Substitutions in a minibinder against a Terrabacter MerR-type protein

Target, an HTH merR-type domain-containing protein from unclassified Terrabacter: MVVAASDTHEPGVYAGPCDICGDELYAKPGARVVHCRLCNVDYDVEPRRQKLLKKAESKLLGAADIARVLTGVGLKVTPERVRTWIAREQLKPAGIDRARRPLYRLRDAQRLAEQGPFKATRQAA

Starting binder: SLSYEELYMRKRDYRKMASNASSPEEMKRYAEKAVEALEAMVRVAKSDGTFDREQREELRYMFEYVVEFMKKNPPFSDEAVEEVKRKAERLLQ

Co-folded model of the target and the binder:
Amino acid sequence: MVVAASDTHEPGVYAGPCDICGDELYAKPGARVVHCRLCNVDYDVEPRRQKLLKKAESKLLGAADIARVLTGVGLKVTPERVRTWIAREQLKPAGIDRARRPLYRLRDAQRLAEQGPFKATRQAA
Amino acid sequence: SLSYEELYMRKRDYRKMASNASSPEEMKRYAEKAVEALEAMVRVAKSDGTFDREQREELRYMFEYVVEFMKKNPPFSDEAVEEVKRKAERLLQ
């Protein structure tokens, strides 16, 4: 029972709630502006993403949650990639939760994702 | 006793000391200490009840990194490498 979806649309990049109505806004990948249909207002995506990331700067998460959150903001981070960072001593535990599972600092993982093994692709064009 | 986080830092420090060792004997001693810290991490995870599939995979990756280090460095025989691999398989069941 293996189902492969051949028509995949990447989920939008989370841009936070509308400042007016609180509706959760998702911009298309690469879009510079996100529109709230309920309030007919536009927001710049990148400043909002930076505010969200700064707000989450010290958040402690397990490795799977780090992968999910960073993928949700467009950084394409798999659980295996996070495990590799941990194993290669690039990402260290920063705490434990109530269930005593190791937690890692989201901002540390974000920095690793932004440095990426694809450093040469930063100058595409 | 030491926490998972403290043991991780010890494992990292010993692995780095092995990498910077001035003799084969020193390198072997520090690598052994790094493996011992990993063993202790497994025991803490099992004792704390956190040893699920995700935790097992994290620890497996850490053992693989130490094995990789040992393979790259001359004082470690193929037999020594296999002993650590077998230890990891047994511990992570």

All structures and binding effects were predictions drawn from modelled interfaces, not measurements.

1. The mutant changed binder Y to W at position 8, K to Q at 16, D to E at 48 and Q to I at 55. Predicted binding rose relative to the starting binder. In helix 1, W8 lost the tyrosine's hydrogen bonds to the backbone of target I86 and L91, but its larger ring lay against I86, E89, L91, K92 and P93. Q16 hydrogen-bonded to target E89, which the lysine had only grazed. E48 kept the salt bridge to target R100, and I55 extended the packing from target P102 to R101. No single substitution could be credited. This mutant became the parent, the best design so far and the base for further changes.

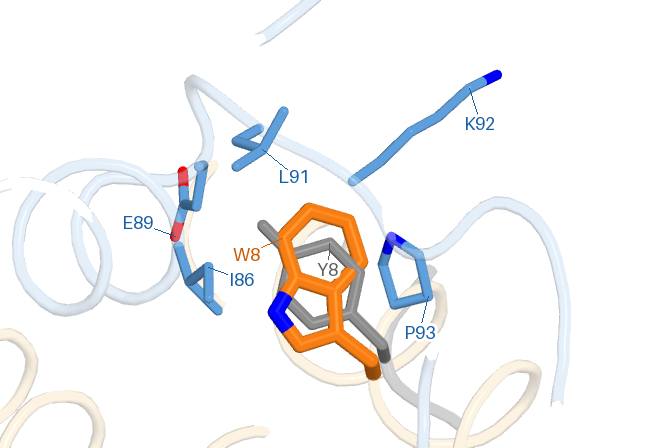
Y to W at position 8 near target I86, E89 and L91 to P93, with the old side chain gray, the new one orange and target residues blue. Only one of the repeated predictions is pictured each time, with dashes for its possible hydrogen bonds; the text follows the consensus of the predictions, so the two can differ.

2. S to E at position 19, T to I at 50 and E to T at 58 together strengthened predicted binding. Position 19 had no lasting contact either way. In a binder loop, I50 packed on target R100 and R101 as threonine had, perhaps better suited to their nonpolar stems. T58 traded a hydrogen bond to target Y104 for packing on R83 and I86. Binder W8 gained a hydrogen bond to the target I86 backbone, E5 reached target I96, and M9 left target K92. All three substitutions were carried forward.

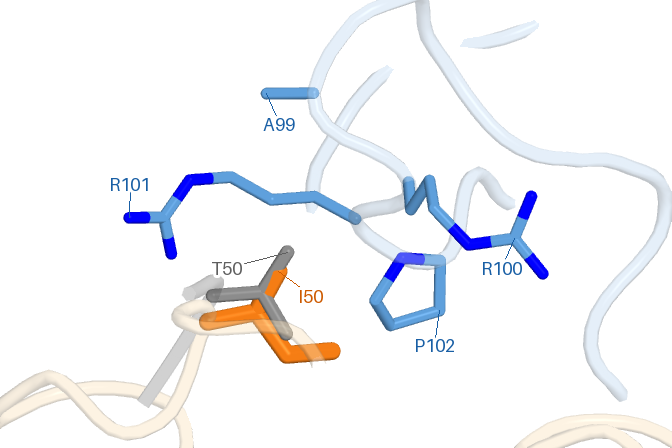
T to I at position 50, with target A99 to P102.

3. With D to E at position 52, I to M at 55, E to W at 57 and E to A at 68, the interface was predicted to become much weaker. E52, M55 and W57 kept the old contacts with target R101, P102 and R83, respectively. A68 lost the salt bridge to target R88, a plausible cost, though the other substitutions may also have fitted poorly. The parent stayed.

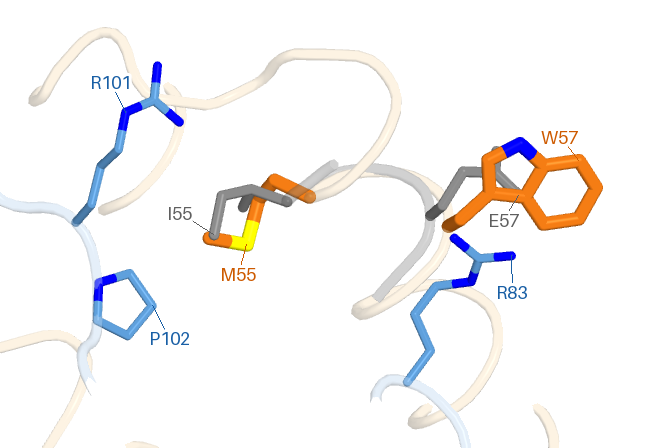
I to M at position 55 and E to W at 57, with target R83, R101 and P102.

4. The model suggested that K to R at position 11, E to G at 57 and Y to E at 65 greatly loosened binding. No reliable bound structure emerged. In the parent, K11 paired with target E89, E57 lay against R83, and Y65 covered A87, R88 and E89. Glutamate at 65 may have lost that packing and repelled E89, while glycine could have destabilized binder helix 3.

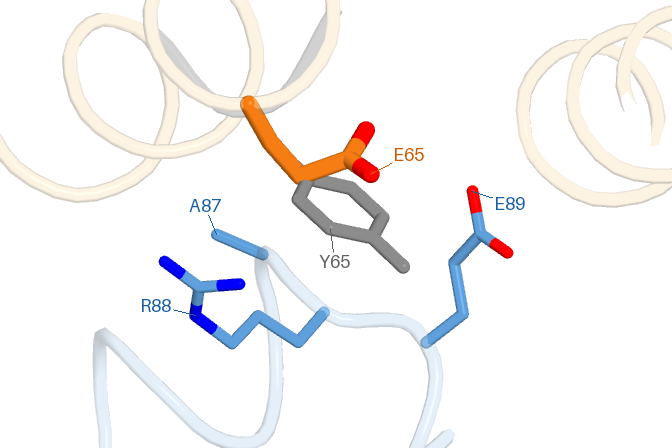
Y to E at position 65, with target A87, R88 and E89.

5. E to V at position 5 yielded a binder predicted to grip more firmly than the parent. Valine kept the contacts with target P93 and I96 and added P102. This nonpolar patch probably suited a compact hydrocarbon side chain better than a carboxylate, which is costly to strip of water. The mutant became the new parent.

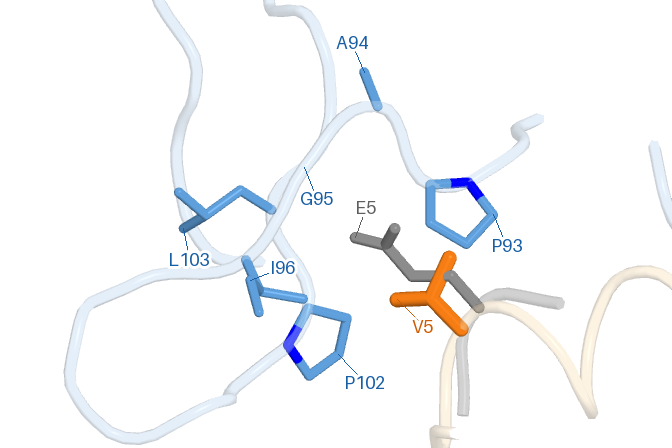
E to V at position 5, with target P93 to I96, P102 and L103.

6. V to Y at position 5, Q to Y at 16 and I to S at 50 sharply weakened the predicted interaction. The model could not place this mutant with confidence. Tyrosine may have been too large for the valine's site among target P93, I96 and P102. The hydrogen bond from Q16 to target E89 was also at risk, and serine offered little surface to R100 and R101.

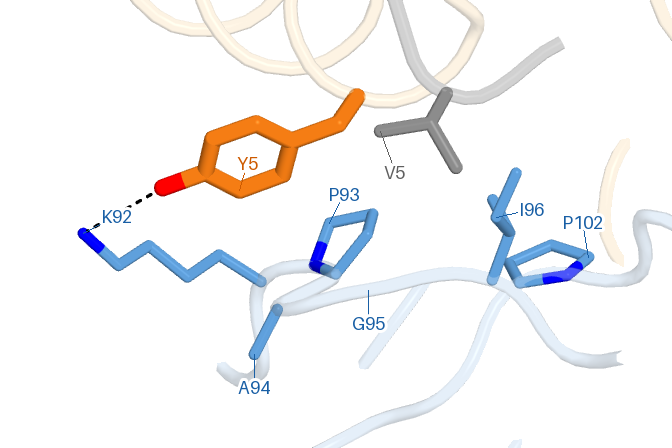
V to Y at position 5, with target K92 to I96 and P102.

7. After E to K at position 57, modelled binding moved neither clearly up nor down. Lysine packed on target R83 as glutamate had, despite bringing a like charge close, and binder E54 gained packing on the same arginine. Charge at 57 therefore seemed to matter little. The parent was retained.

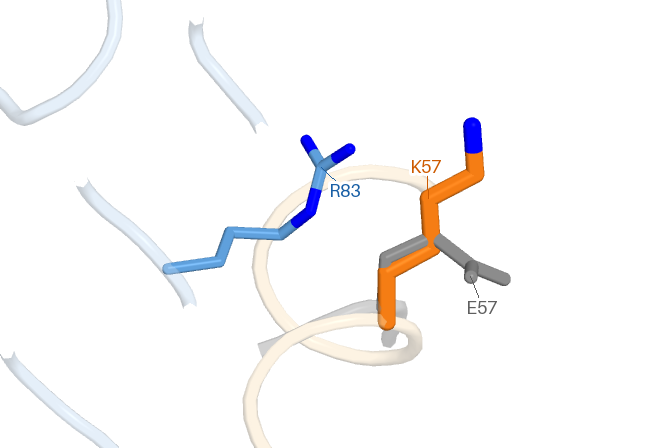
E to K at position 57, with target R83.

8. I to K at position 55 greatly weakened predicted binding, leaving no dependable pose. Isoleucine had rested on target P102. Lysine would bring a positive charge to that nonpolar contact, next to target R101, so burial of the charge or repulsion could explain the loss.

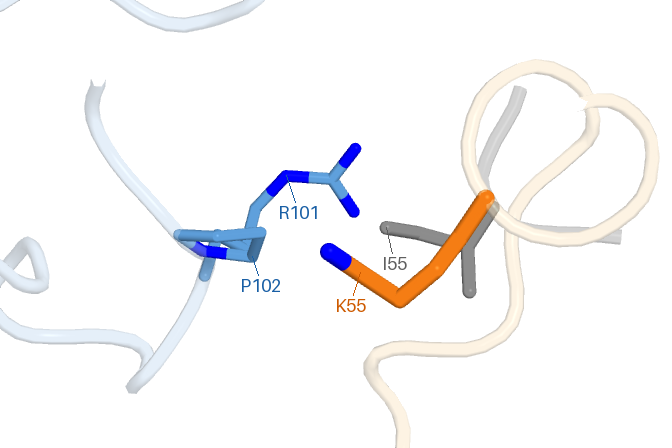
I to K at position 55, with target R101 and P102.

9. Under Y to F at position 4, Q to M at 16 and E to D at 54, the modelled interface became weaker. F4 still lay against target P102, and D54 kept the salt bridge that E54 by then made with R83. M16 only brushed target E89. Losing the glutamine's hydrogen bond was the most visible change, though its effect was not isolated.

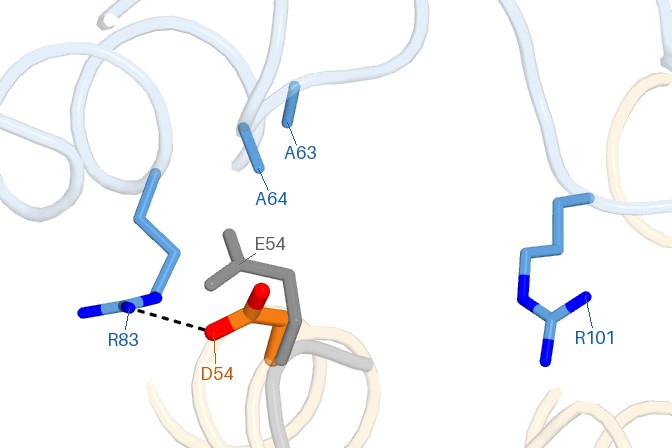
E to D at position 54, with target A63, A64, R83 and R101.

10. Modelling indicated that Q to R at position 16, I to N at 50 and T to F at 58 loosened binding considerably. The bound arrangement was uncertain. Asparagine put a polar group where I50 had packed on target R100 and R101, and phenylalanine may have crowded the spot where T58 met I86. Arginine might have paired with target E89 in place of Q16, but no benefit was evident.

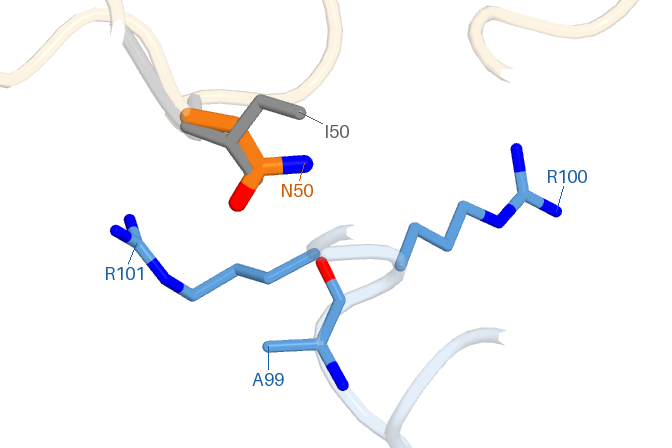
I to N at position 50, with target A99, R100 and R101.

11. W to M at position 8, K to Y at 11 and I to Y at 55 gave a binder expected to grip far less firmly. No convincing complex formed in the model. Methionine could supply neither the tryptophan's broad face nor its hydrogen bond to the target I86 backbone. Tyrosine could not replace the K11 salt bridge to target E89, and at 55 it may have been too bulky beside P102.

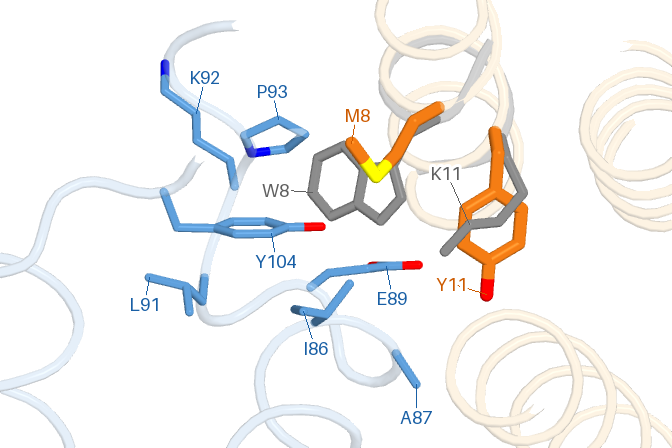
W to M at position 8 and K to Y at 11, with target I86, A87, E89, L91 to P93 and Y104.

12. E to K at position 54 severely weakened the predicted interaction, and the pose became unreliable. E54 had formed a salt bridge with target R83, so lysine probably turned attraction into repulsion. The same reversal had been tolerated at 57, where the glutamate only packed against that arginine.

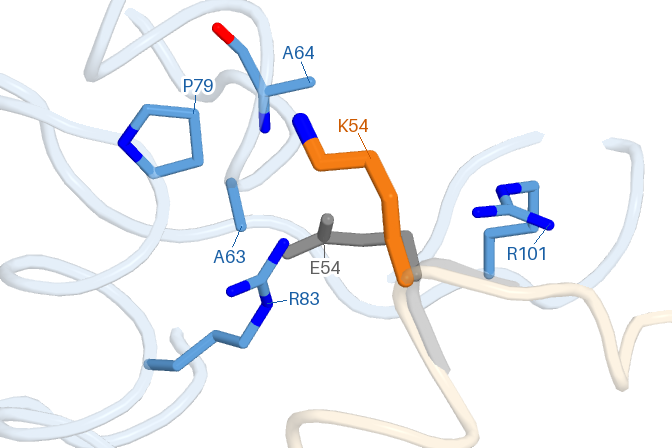
E to K at position 54, with target A63, A64, P79, R83 and R101.

13. Following Y to R at position 61, computed binding fell steeply. The mutant had no trustworthy placement on the target. Y61 had lain across E80, R83 and T84 on a target helix. Arginine might have paired with E80, but repulsion from R83 and the loss of a nonpolar contact probably counted for more.

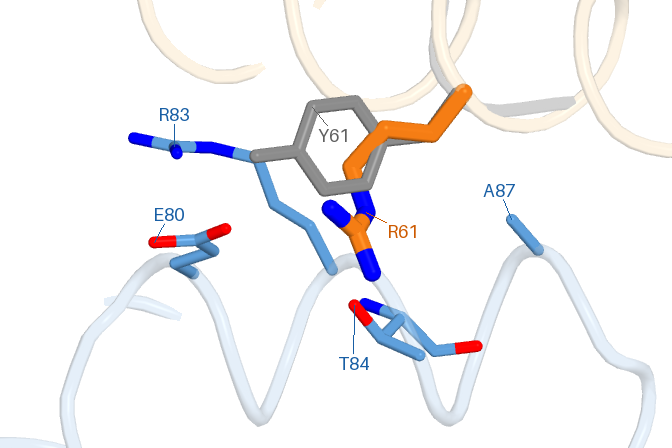
Y to R at position 61, with target E80, R83, T84 and A87.

14. E to N at position 48, D to R at 52, Y to P at 61 and M to R at 62 greatly weakened predicted binding. The model settled on no credible pose. The substitutions removed the acids that paired with target R100 and R101, put proline within binder helix 3, and placed a charge where M62 had met target A87. Any of these could have contributed.

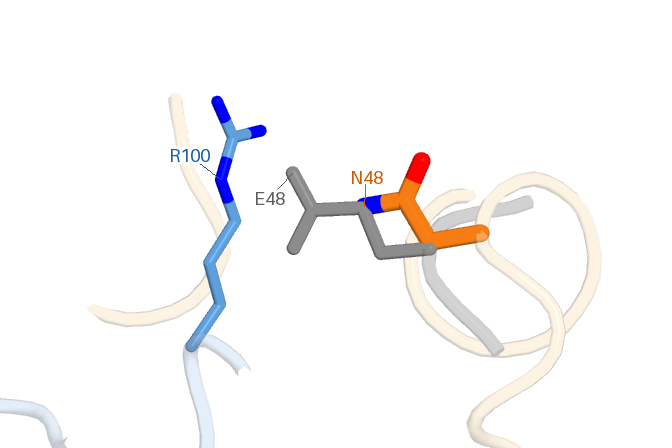
E to N at position 48, with target R100.

15. With Y to L at position 61, the predicted interface became neither appreciably stronger nor weaker. Leucine kept the contact with target R83 but not those with E80 and T84. Binder E54 gained packing on R83, while Y65 lost target A87. The ring thus seemed dispensable, and the earlier loss with arginine more likely reflected its charge. The parent stayed.

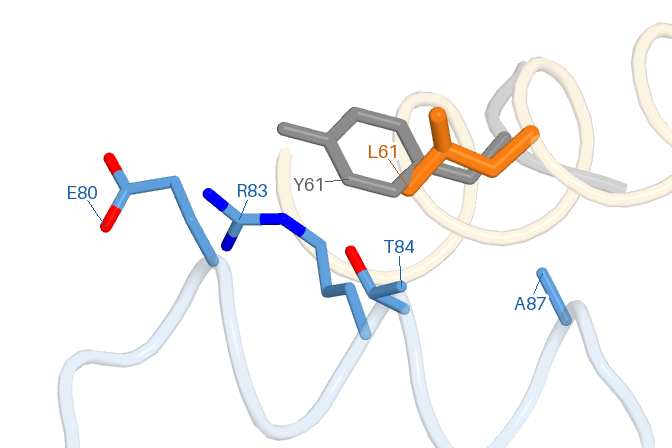
Y to L at position 61, with target E80, R83, T84 and A87.

16. In the modelled complex, R to Q at position 15, D to S at 52, E to R at 57 and Y to L at 65 loosened binding markedly. No pose could be trusted. The mutant gave up the residues that formed salt bridges from R15 to target E89 and from D52 to R101, along with the ring covering A87 to E89. The charge at 57 was a less likely cause, since lysine had been tolerated there.

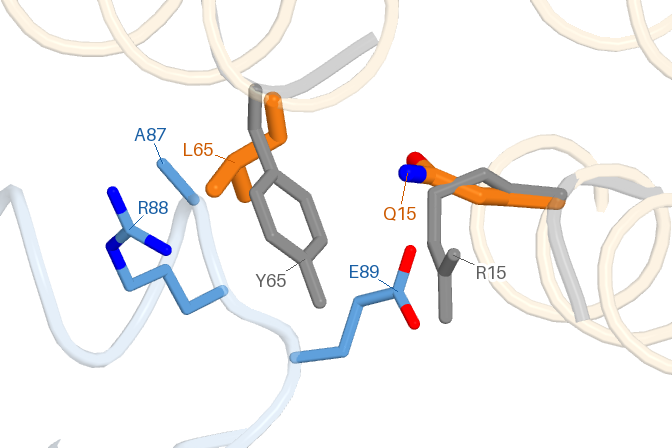
Y to L at position 65 and R to Q at 15, with target A87, R88 and E89.

17. W to I at position 8, M to E at 9, R to K at 15 and T to F at 58 yielded a binder with a far weaker predicted grip. Its position on the target was unresolved. Losing the tryptophan's packing and hydrogen bond was a plausible cause, as was crowding of target I86 by F58. The parent's M9 had touched target K92 and its R15 had paired with E89, but the effects of replacing them could not be separated.

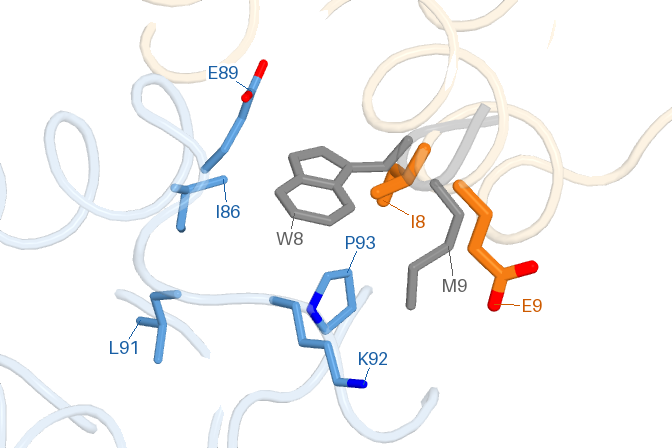
W to I at position 8 and M to E at 9, with target I86, E89 and L91 to P93.

The best design overall was mutant 5, which combined the substitutions of mutants 1, 2 and 5. It had a confidently modelled interface and was predicted to bind far better than the starting binder.

Final binder: SLSYVELWMRKRDYRQMAENASSPEEMKRYAEKAVEALEAMVRVAKSEGIFDREIRETLRYMFEYVVEFMKKNPPFSDEAVEEVKRKAERLLQ

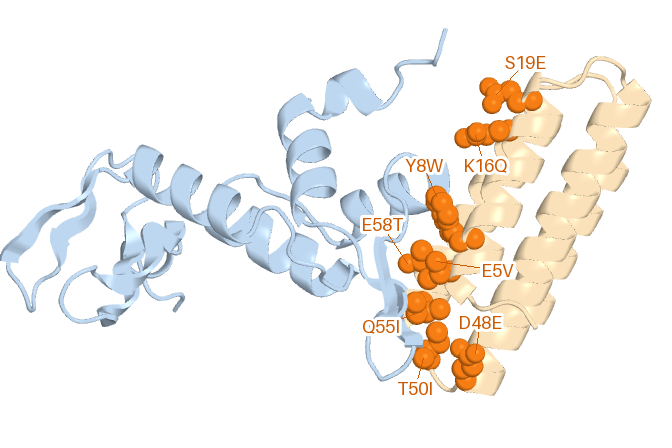
The whole final complex, with the target pale blue, the binder pale orange and side chains that differ from the start as orange spheres.

The predictions favored a binder that combined nonpolar packing with matched charges. The clearest preferences came from single substitutions: compact valine at binder position 5 against target P93, I96 and P102, isoleucine rather than lysine at 55 against P102, and an acid at 54 facing R83. Position 61 accepted tyrosine or leucine, and 57 accepted either charge.

Evidence for the rest came from combined substitutions and modelled contacts. It favored tryptophan at 8 between target I86 and P93, isoleucine at 50 against R100 and R101, small threonine at 58 beside I86, and M62 and Y65 over A87. Binder acids at 48, 52 and 68 met target R100, R101 and R88, while binder K11, R15 and Q16 surrounded target E89. The predictions argued most clearly against positive charge at 54, 55 or 61, and more tentatively against bulky rings at 5, 55 or 58 and the loss of the rings at 8 or 65.